# Reading a minibinder's interface with a PIN family toxin

The target is a putative toxin-antitoxin system toxin component of the PIN family, from Planctomycetota.

Target sequence: MRIFFDTNVYVAEALLGEWAEAMISATVRAAWRIFISDDVLDEIQRVLTDDLGFSARLARLTRQRCVRRSICIREIASRHEVPGDPADSPILRAALAASADYLVTNDQHLLELDPYEGLRIISMSAYHELLKNEGLIP

Starting minibinder: MTQKEKEKYVKAEIKKARKILFRQLAEIRDNGSLSSEEKFLELLKPNDAFFARTKSLYKILDQ

Every structure here, and every gain, loss or lack of change in binding, is a computational estimate rather than a measurement.

## Around the target's Leu52 and His128

Does R18L confer improved predicted recognition of the target? No, recognition worsens sharply. Arg18, in the binder's first helix, hydrogen-bonds to the backbone of target Asp51 and rests against Leu52. Leucine cannot donate that bond, which may explain why the mutant has no reliable modelled pose.

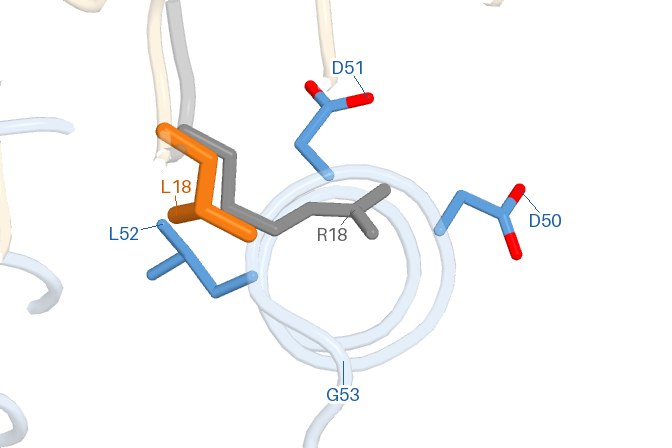
R18L near target Asp51 and Leu52, with the old side chain gray, the new one orange and target residues blue. Only one of the repeated predictions is pictured each time, with dashes for its possible hydrogen bonds; only those that persist from model to model count as bonds in the text.

With L41F, is predicted binding tightened or loosened? Seemingly neither. In the binder's second helix, Leu41 touches target His128, and phenylalanine reaches Ser125 as well. There appears to be room for a ring, but the substitution is not kept.

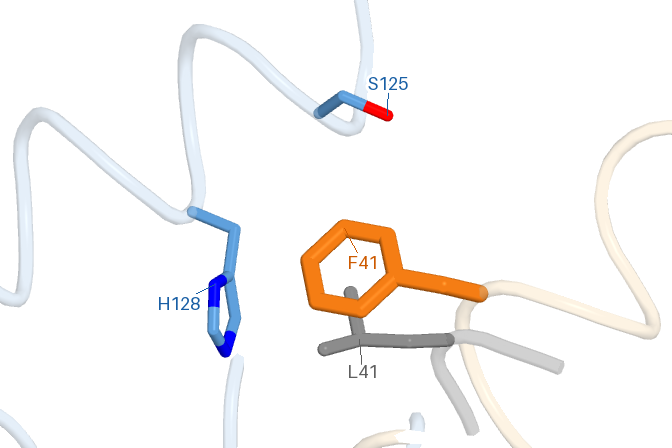
L41F beside target Ser125 and His128.

Is the F50R mutant predicted to be worse at binding than the running best? Yes, far worse. Phe50, in the second helix, lies against target Asp51 and Leu52. Although arginine might seem a partner for the aspartate, no dependable pose emerges, suggesting that this spot needs a nonpolar face.

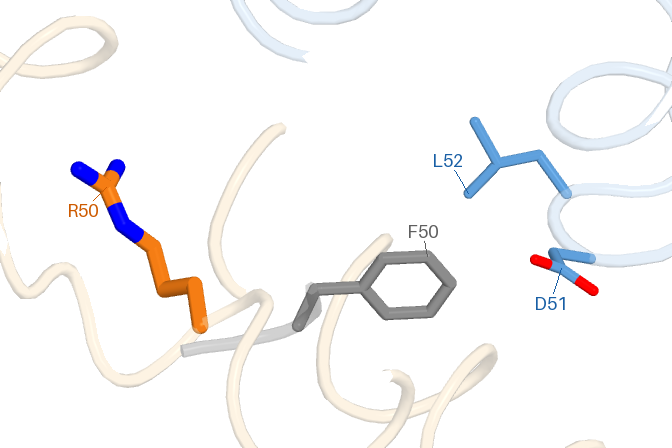
F50R, laid onto the earlier design's pose, by target Asp51 and Leu52.

## The second helix, from the target's Asn8 to Trp19

Is the F51M mutant expected to bind better than, worse than or the same as the running best? About the same. Binder Phe51 meets target Asn8, Val11 and Val47, and methionine keeps these neighbors while adding Thr7. A flexible hydrophobic chain apparently serves as well as a ring. Phe51 stays.

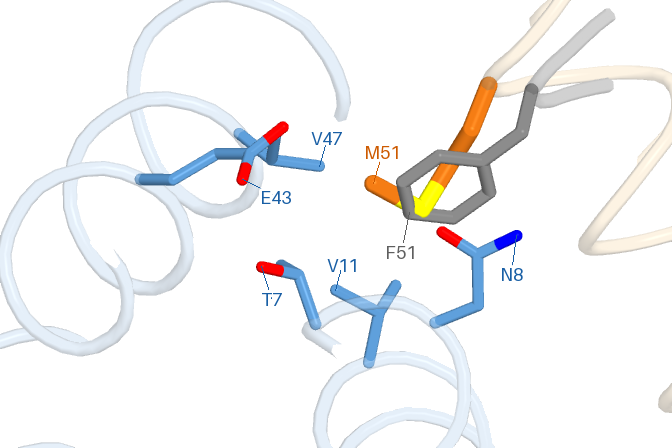
F51M among target Thr7, Asn8, Val11 and Val47.

Does predicted binding get worse or better with K39F/L41I? Much worse, most likely. Binder Lys39 and Leu41 originally touch target Trp19 and His128, respectively, but the mutant cannot be placed with confidence. With both changed together, neither substitution can be singled out.

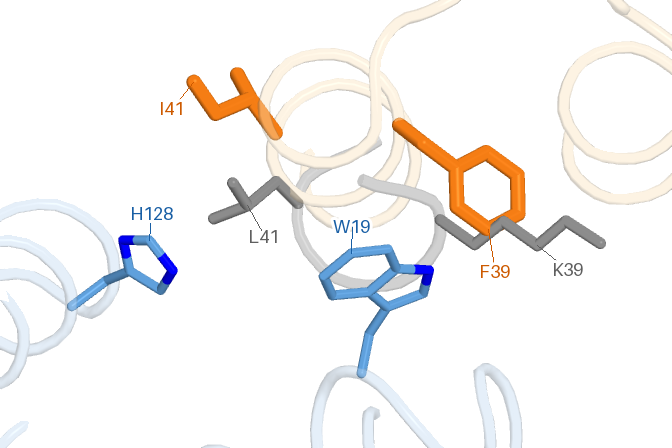
K39F/L41I near target Trp19 and His128.

Does K39I confer improved recognition in the model? No, recognition worsens. Isoleucine gives up lysine's contact with target Trp19 and finds no lasting replacement, while binder Asn47 loses its hydrogen bond to the target. A short, branched hydrophobic group seems a poor fit here.

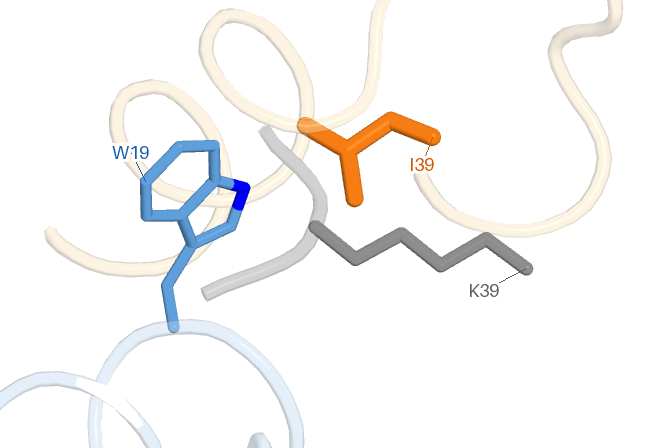
K39I beside target Trp19.

With N47W, is modelled binding tightened or loosened? Loosened, by the look of it. Binder Asn47 hydrogen-bonds to the backbone of target Asn8 and touches Ala12. Tryptophan retains both interactions and adds Val11 and Leu15, but binder Phe40 loses target Leu16. The bulky ring may fit awkwardly despite its wider reach.

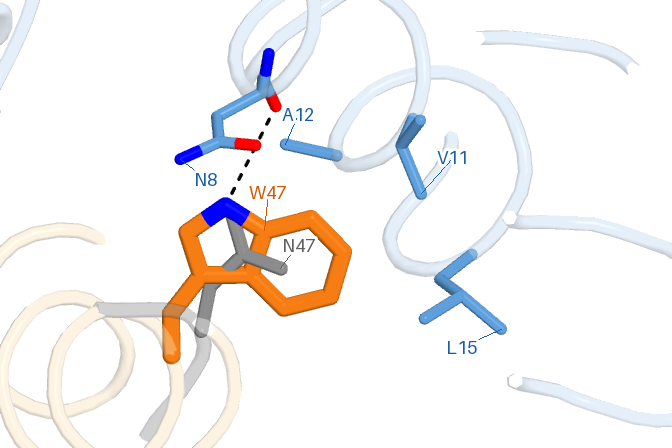
N47W against target Asn8, Val11, Ala12 and Leu15.

Is the I14V/L43M mutant predicted to be worse at binding than the running best? Yes, worse. In the first helix, valine preserves Ile14's contact with target Asp51. In the second, Leu43 covers target Ala12, Leu15 and Leu16, whereas methionine holds only Leu16. Binder Arg29 and Asn47 also lose hydrogen bonds to the target backbone. Either substitution could be responsible.

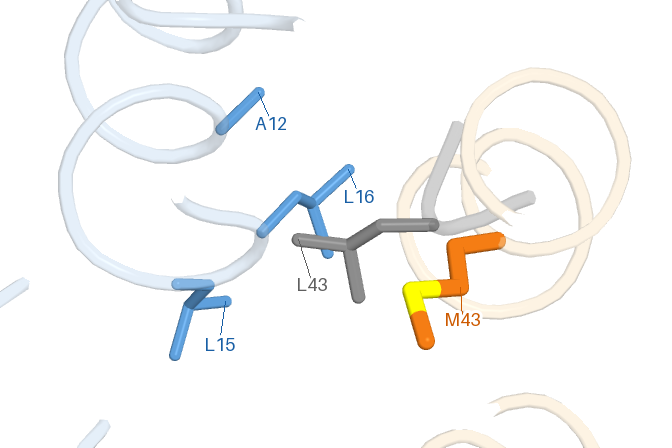
L43M near target Ala12, Leu15 and Leu16.

Is the L44R mutant expected to bind better, worse or the same? Far worse. Binder Leu44 sits against target Met124, while arginine touches Asn106 instead. The likely cost is trading a hydrophobic contact for a charge with no salt-bridge partner.

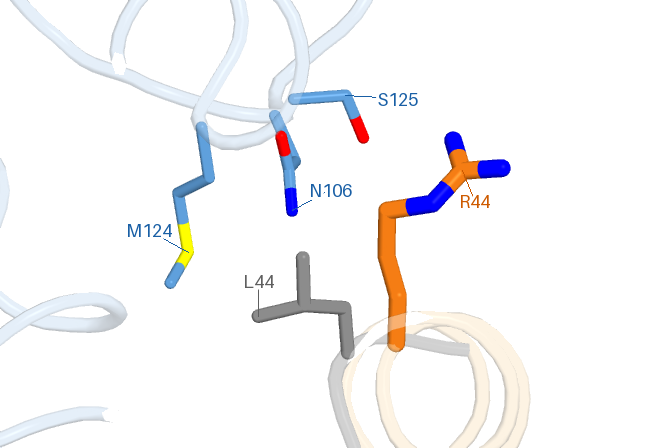
L44R near target Asn106 and Met124.

Does predicted binding get worse or better with N47L? Better, most likely. Leucine forfeits the binder's hydrogen bond to target Asn8 but keeps the Ala12 contact, and binder Leu43 now reaches target Trp19. A medium-sized nonpolar side chain plausibly suits this greasy patch better than an amide or a large ring. This mutant becomes the running best.

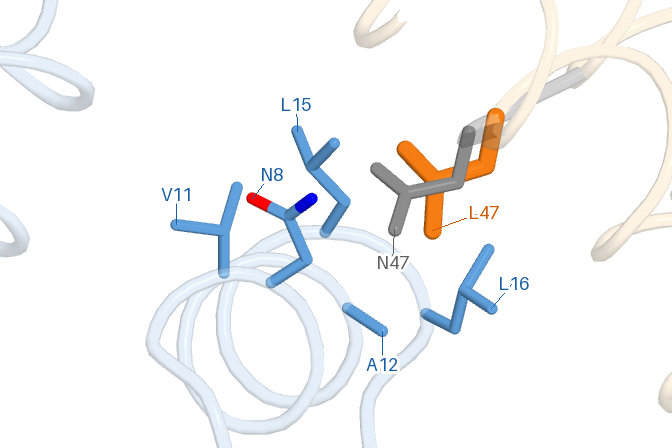
N47L near target Asn8, Ala12, Leu15 and Leu16.

## Along both ends of the second helix

Does T54R confer improved predicted recognition? No; recognition is essentially unaffected. Binder Thr54 only grazes target Asp51, whereas arginine forms salt bridges with target Glu43 and Asp51. Lost contacts, including binder Tyr58's hydrogen bond to target Arg46, may offset them. Thr54 stays.

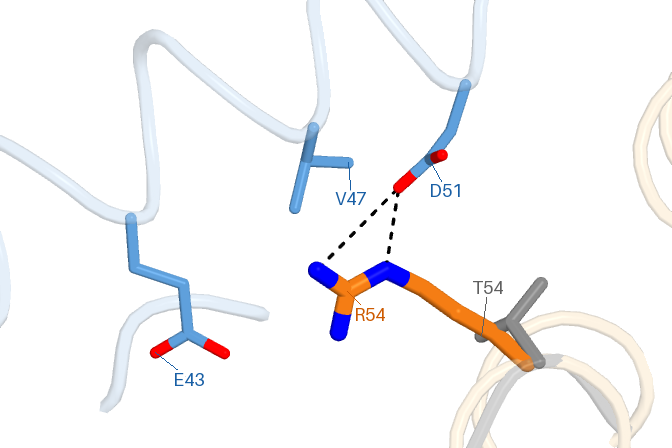
T54R by target Glu43 and Asp51.

With L47Y/Y58V, is modelled binding tightened or loosened? Greatly loosened, by the look of it. Where binder Leu47 touches target Ala12, tyrosine spreads to Val11, Leu15 and Met124 and hydrogen-bonds to the Asn8 and Ala12 backbone. Valine, however, loses Tyr58's hydrogen bonds to target Arg46 and Asp51 and makes no stable contact. That loss, excess bulk at position 47, or both could be the cause.

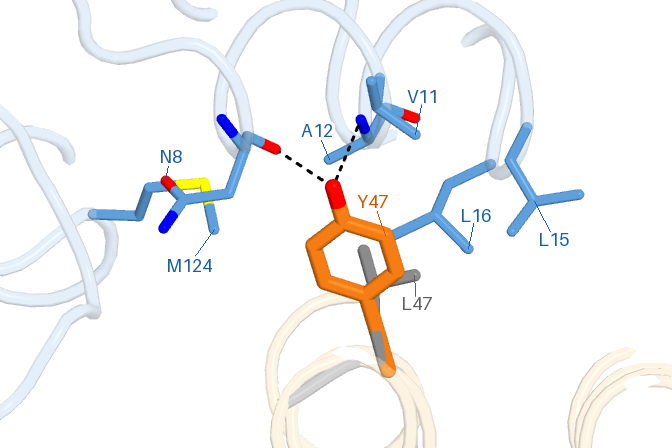
L47Y among target Asn8, Val11, Ala12, Leu15 and Met124.

Is the E37G mutant predicted to be worse at binding than the running best? No, they're comparable. Binder Glu37 touches target His128 and forms a salt bridge with Lys132. Glycine does neither, so these interactions seem dispensable. The substitution is not kept.

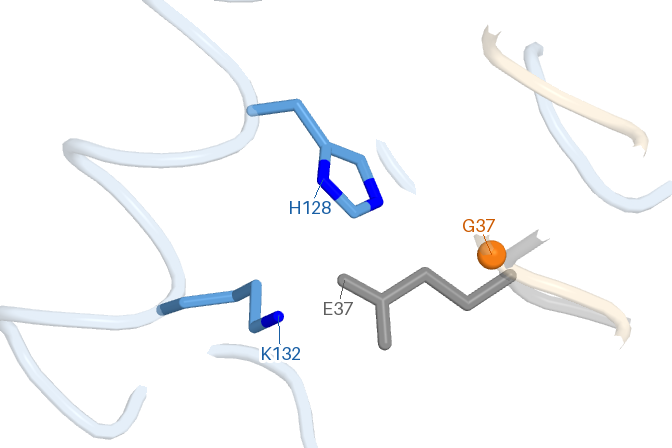
E37G near target His128 and Lys132.

Is the K39E mutant expected to bind better, worse or the same? Better, and it becomes the running best. Glutamate drops the binder's Lys39 contact with target Trp19 and lies near the like-charged target Glu18, which would ordinarily be unfavorable. Binder Leu47 does gain target Leu16, but the contacts offer no clear explanation.

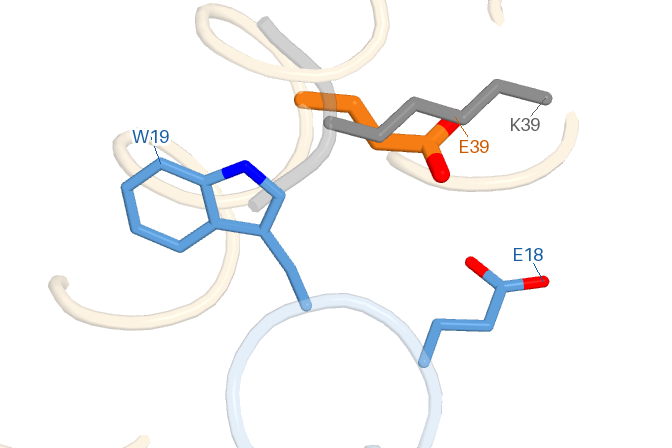
K39E near target Glu18 and Trp19.

Does predicted binding get worse or better with L41W/L43Q? Better, most likely. Binder Leu41 by now touches only target Ser125, whereas tryptophan spans Met124, Ser125 and His128. Glutamine keeps Leu43's contact with target Leu16, and binder Ser36 gains a hydrogen bond to target Trp19. The broad ring may help, although phenylalanine there was neutral and neither substitution is tested alone. Both join the running best.

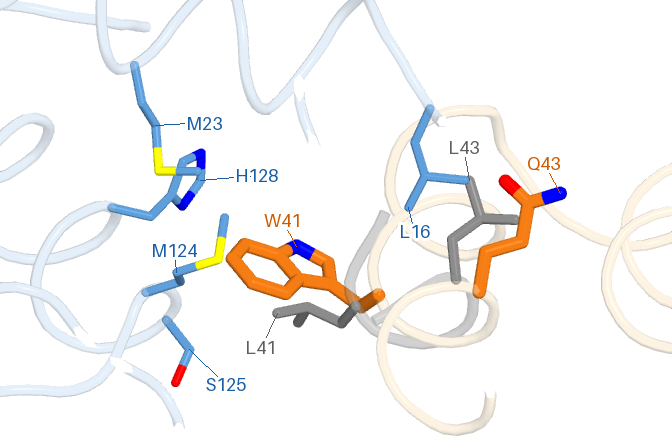
L41W/L43Q against target Leu16, Met124, Ser125 and His128.

## The target's Asn106 and the flanking surfaces

Does D48N confer improved predicted recognition? No; recognition is about the same. Binder Asp48 hydrogen-bonds to target Asn106, and asparagine stays in contact without that bond. Neither the bond nor the charge appears essential. Asp48 is retained.

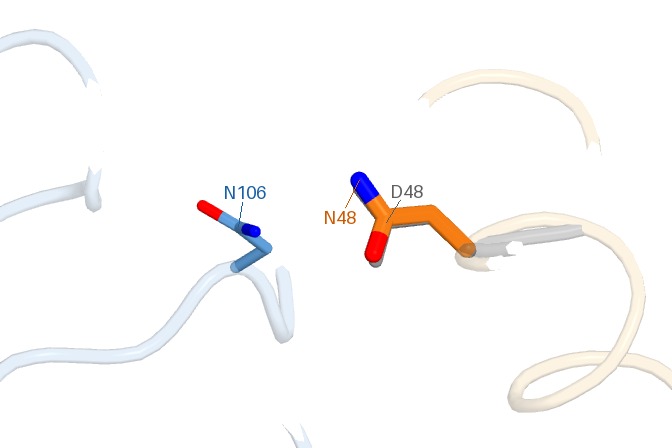
D48N beside target Asn106.

With L44Y, is modelled binding tightened or loosened? Seemingly neither. Binder Leu44 now touches target Leu16 and Met124. Tyrosine keeps Leu16 and exchanges Met124 for Ala12 and Asn106. Arginine also left Met124, so the tolerance for tyrosine suggests that an uncharged, largely nonpolar side chain matters more than that particular contact. Leu44 stays.

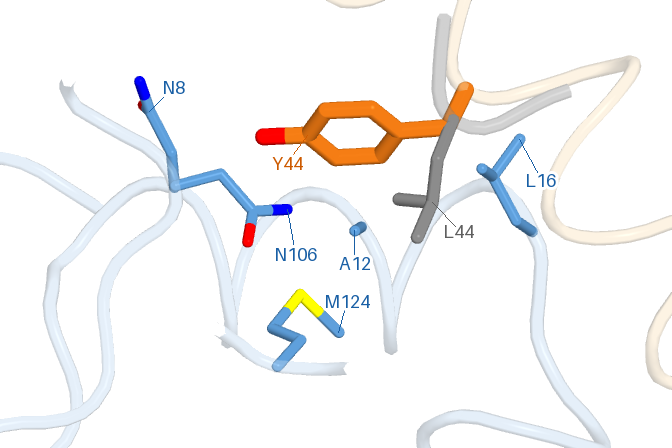
L44Y among target Ala12, Leu16, Asn106 and Met124.

Is the E37W/F50H mutant predicted to be worse at binding than the running best? Yes, far worse. Tryptophan extends binder Glu37's contact with target Trp19 to Met23, His128 and Ile137. Histidine only brushes target Asp51 and Leu52, which Phe50 covered, and binder Lys59 loses its salt bridge to target Asp85. The earlier F50R result makes position 50 a suspect, but this pair cannot prove it.

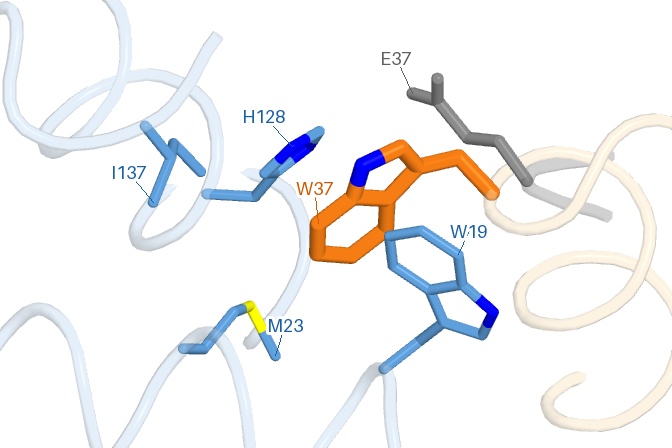
E37W by target Trp19, Met23, His128 and Ile137.

## What this target wants

The best design overall carries K39E/L41W/L43Q/N47L. It is predicted to bind far better than the starting design, with a confidently modelled interface.

Final sequence: MTQKEKEKYVKAEIKKARKILFRQLAEIRDNGSLSSEEEFWEQLKPLDAFFARTKSLYKILDQ

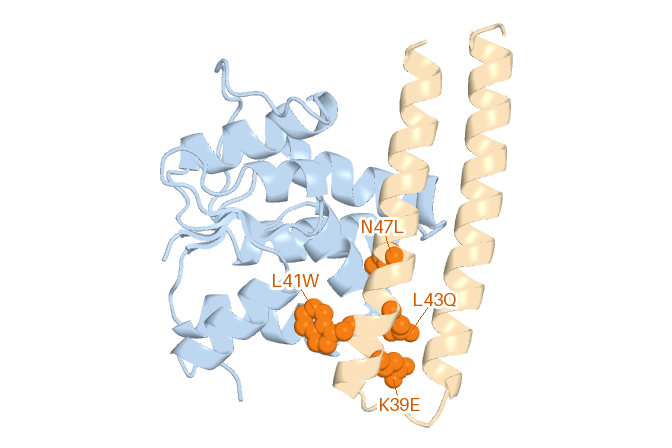
The final complex, with the target pale blue, the binder pale orange and the substituted side chains as orange spheres.

The predictions favor a largely hydrophobic face on the binder's second helix. Leucine at 47 covers target Ala12, Leu15 and Leu16. Position 44 accepts leucine or tyrosine, and 51 accepts phenylalanine or methionine. Trp41 against target Met124 and His128 is favored together with Gln43, and glutamate is the best residue tried at 39.

Near target Asp51 and Leu52, the predictions favor keeping binder Arg18 as a hydrogen-bond donor and Phe50 as a nonpolar ring. Binder Tyr58 hydrogen-bonds nearby, Phe40 covers target Leu16 through Met23, and Lys55 pairs with target Asp85, Asp88 and Asp107, though none of these is tested alone.

The predictions disfavor leucine at binder position 18, arginine at 44 or 50, isoleucine at 39 and tryptophan at 47. Adding salt bridges at 54 or removing one at 37 changes little, so extra contacts alone are a poor guide to predicted binding.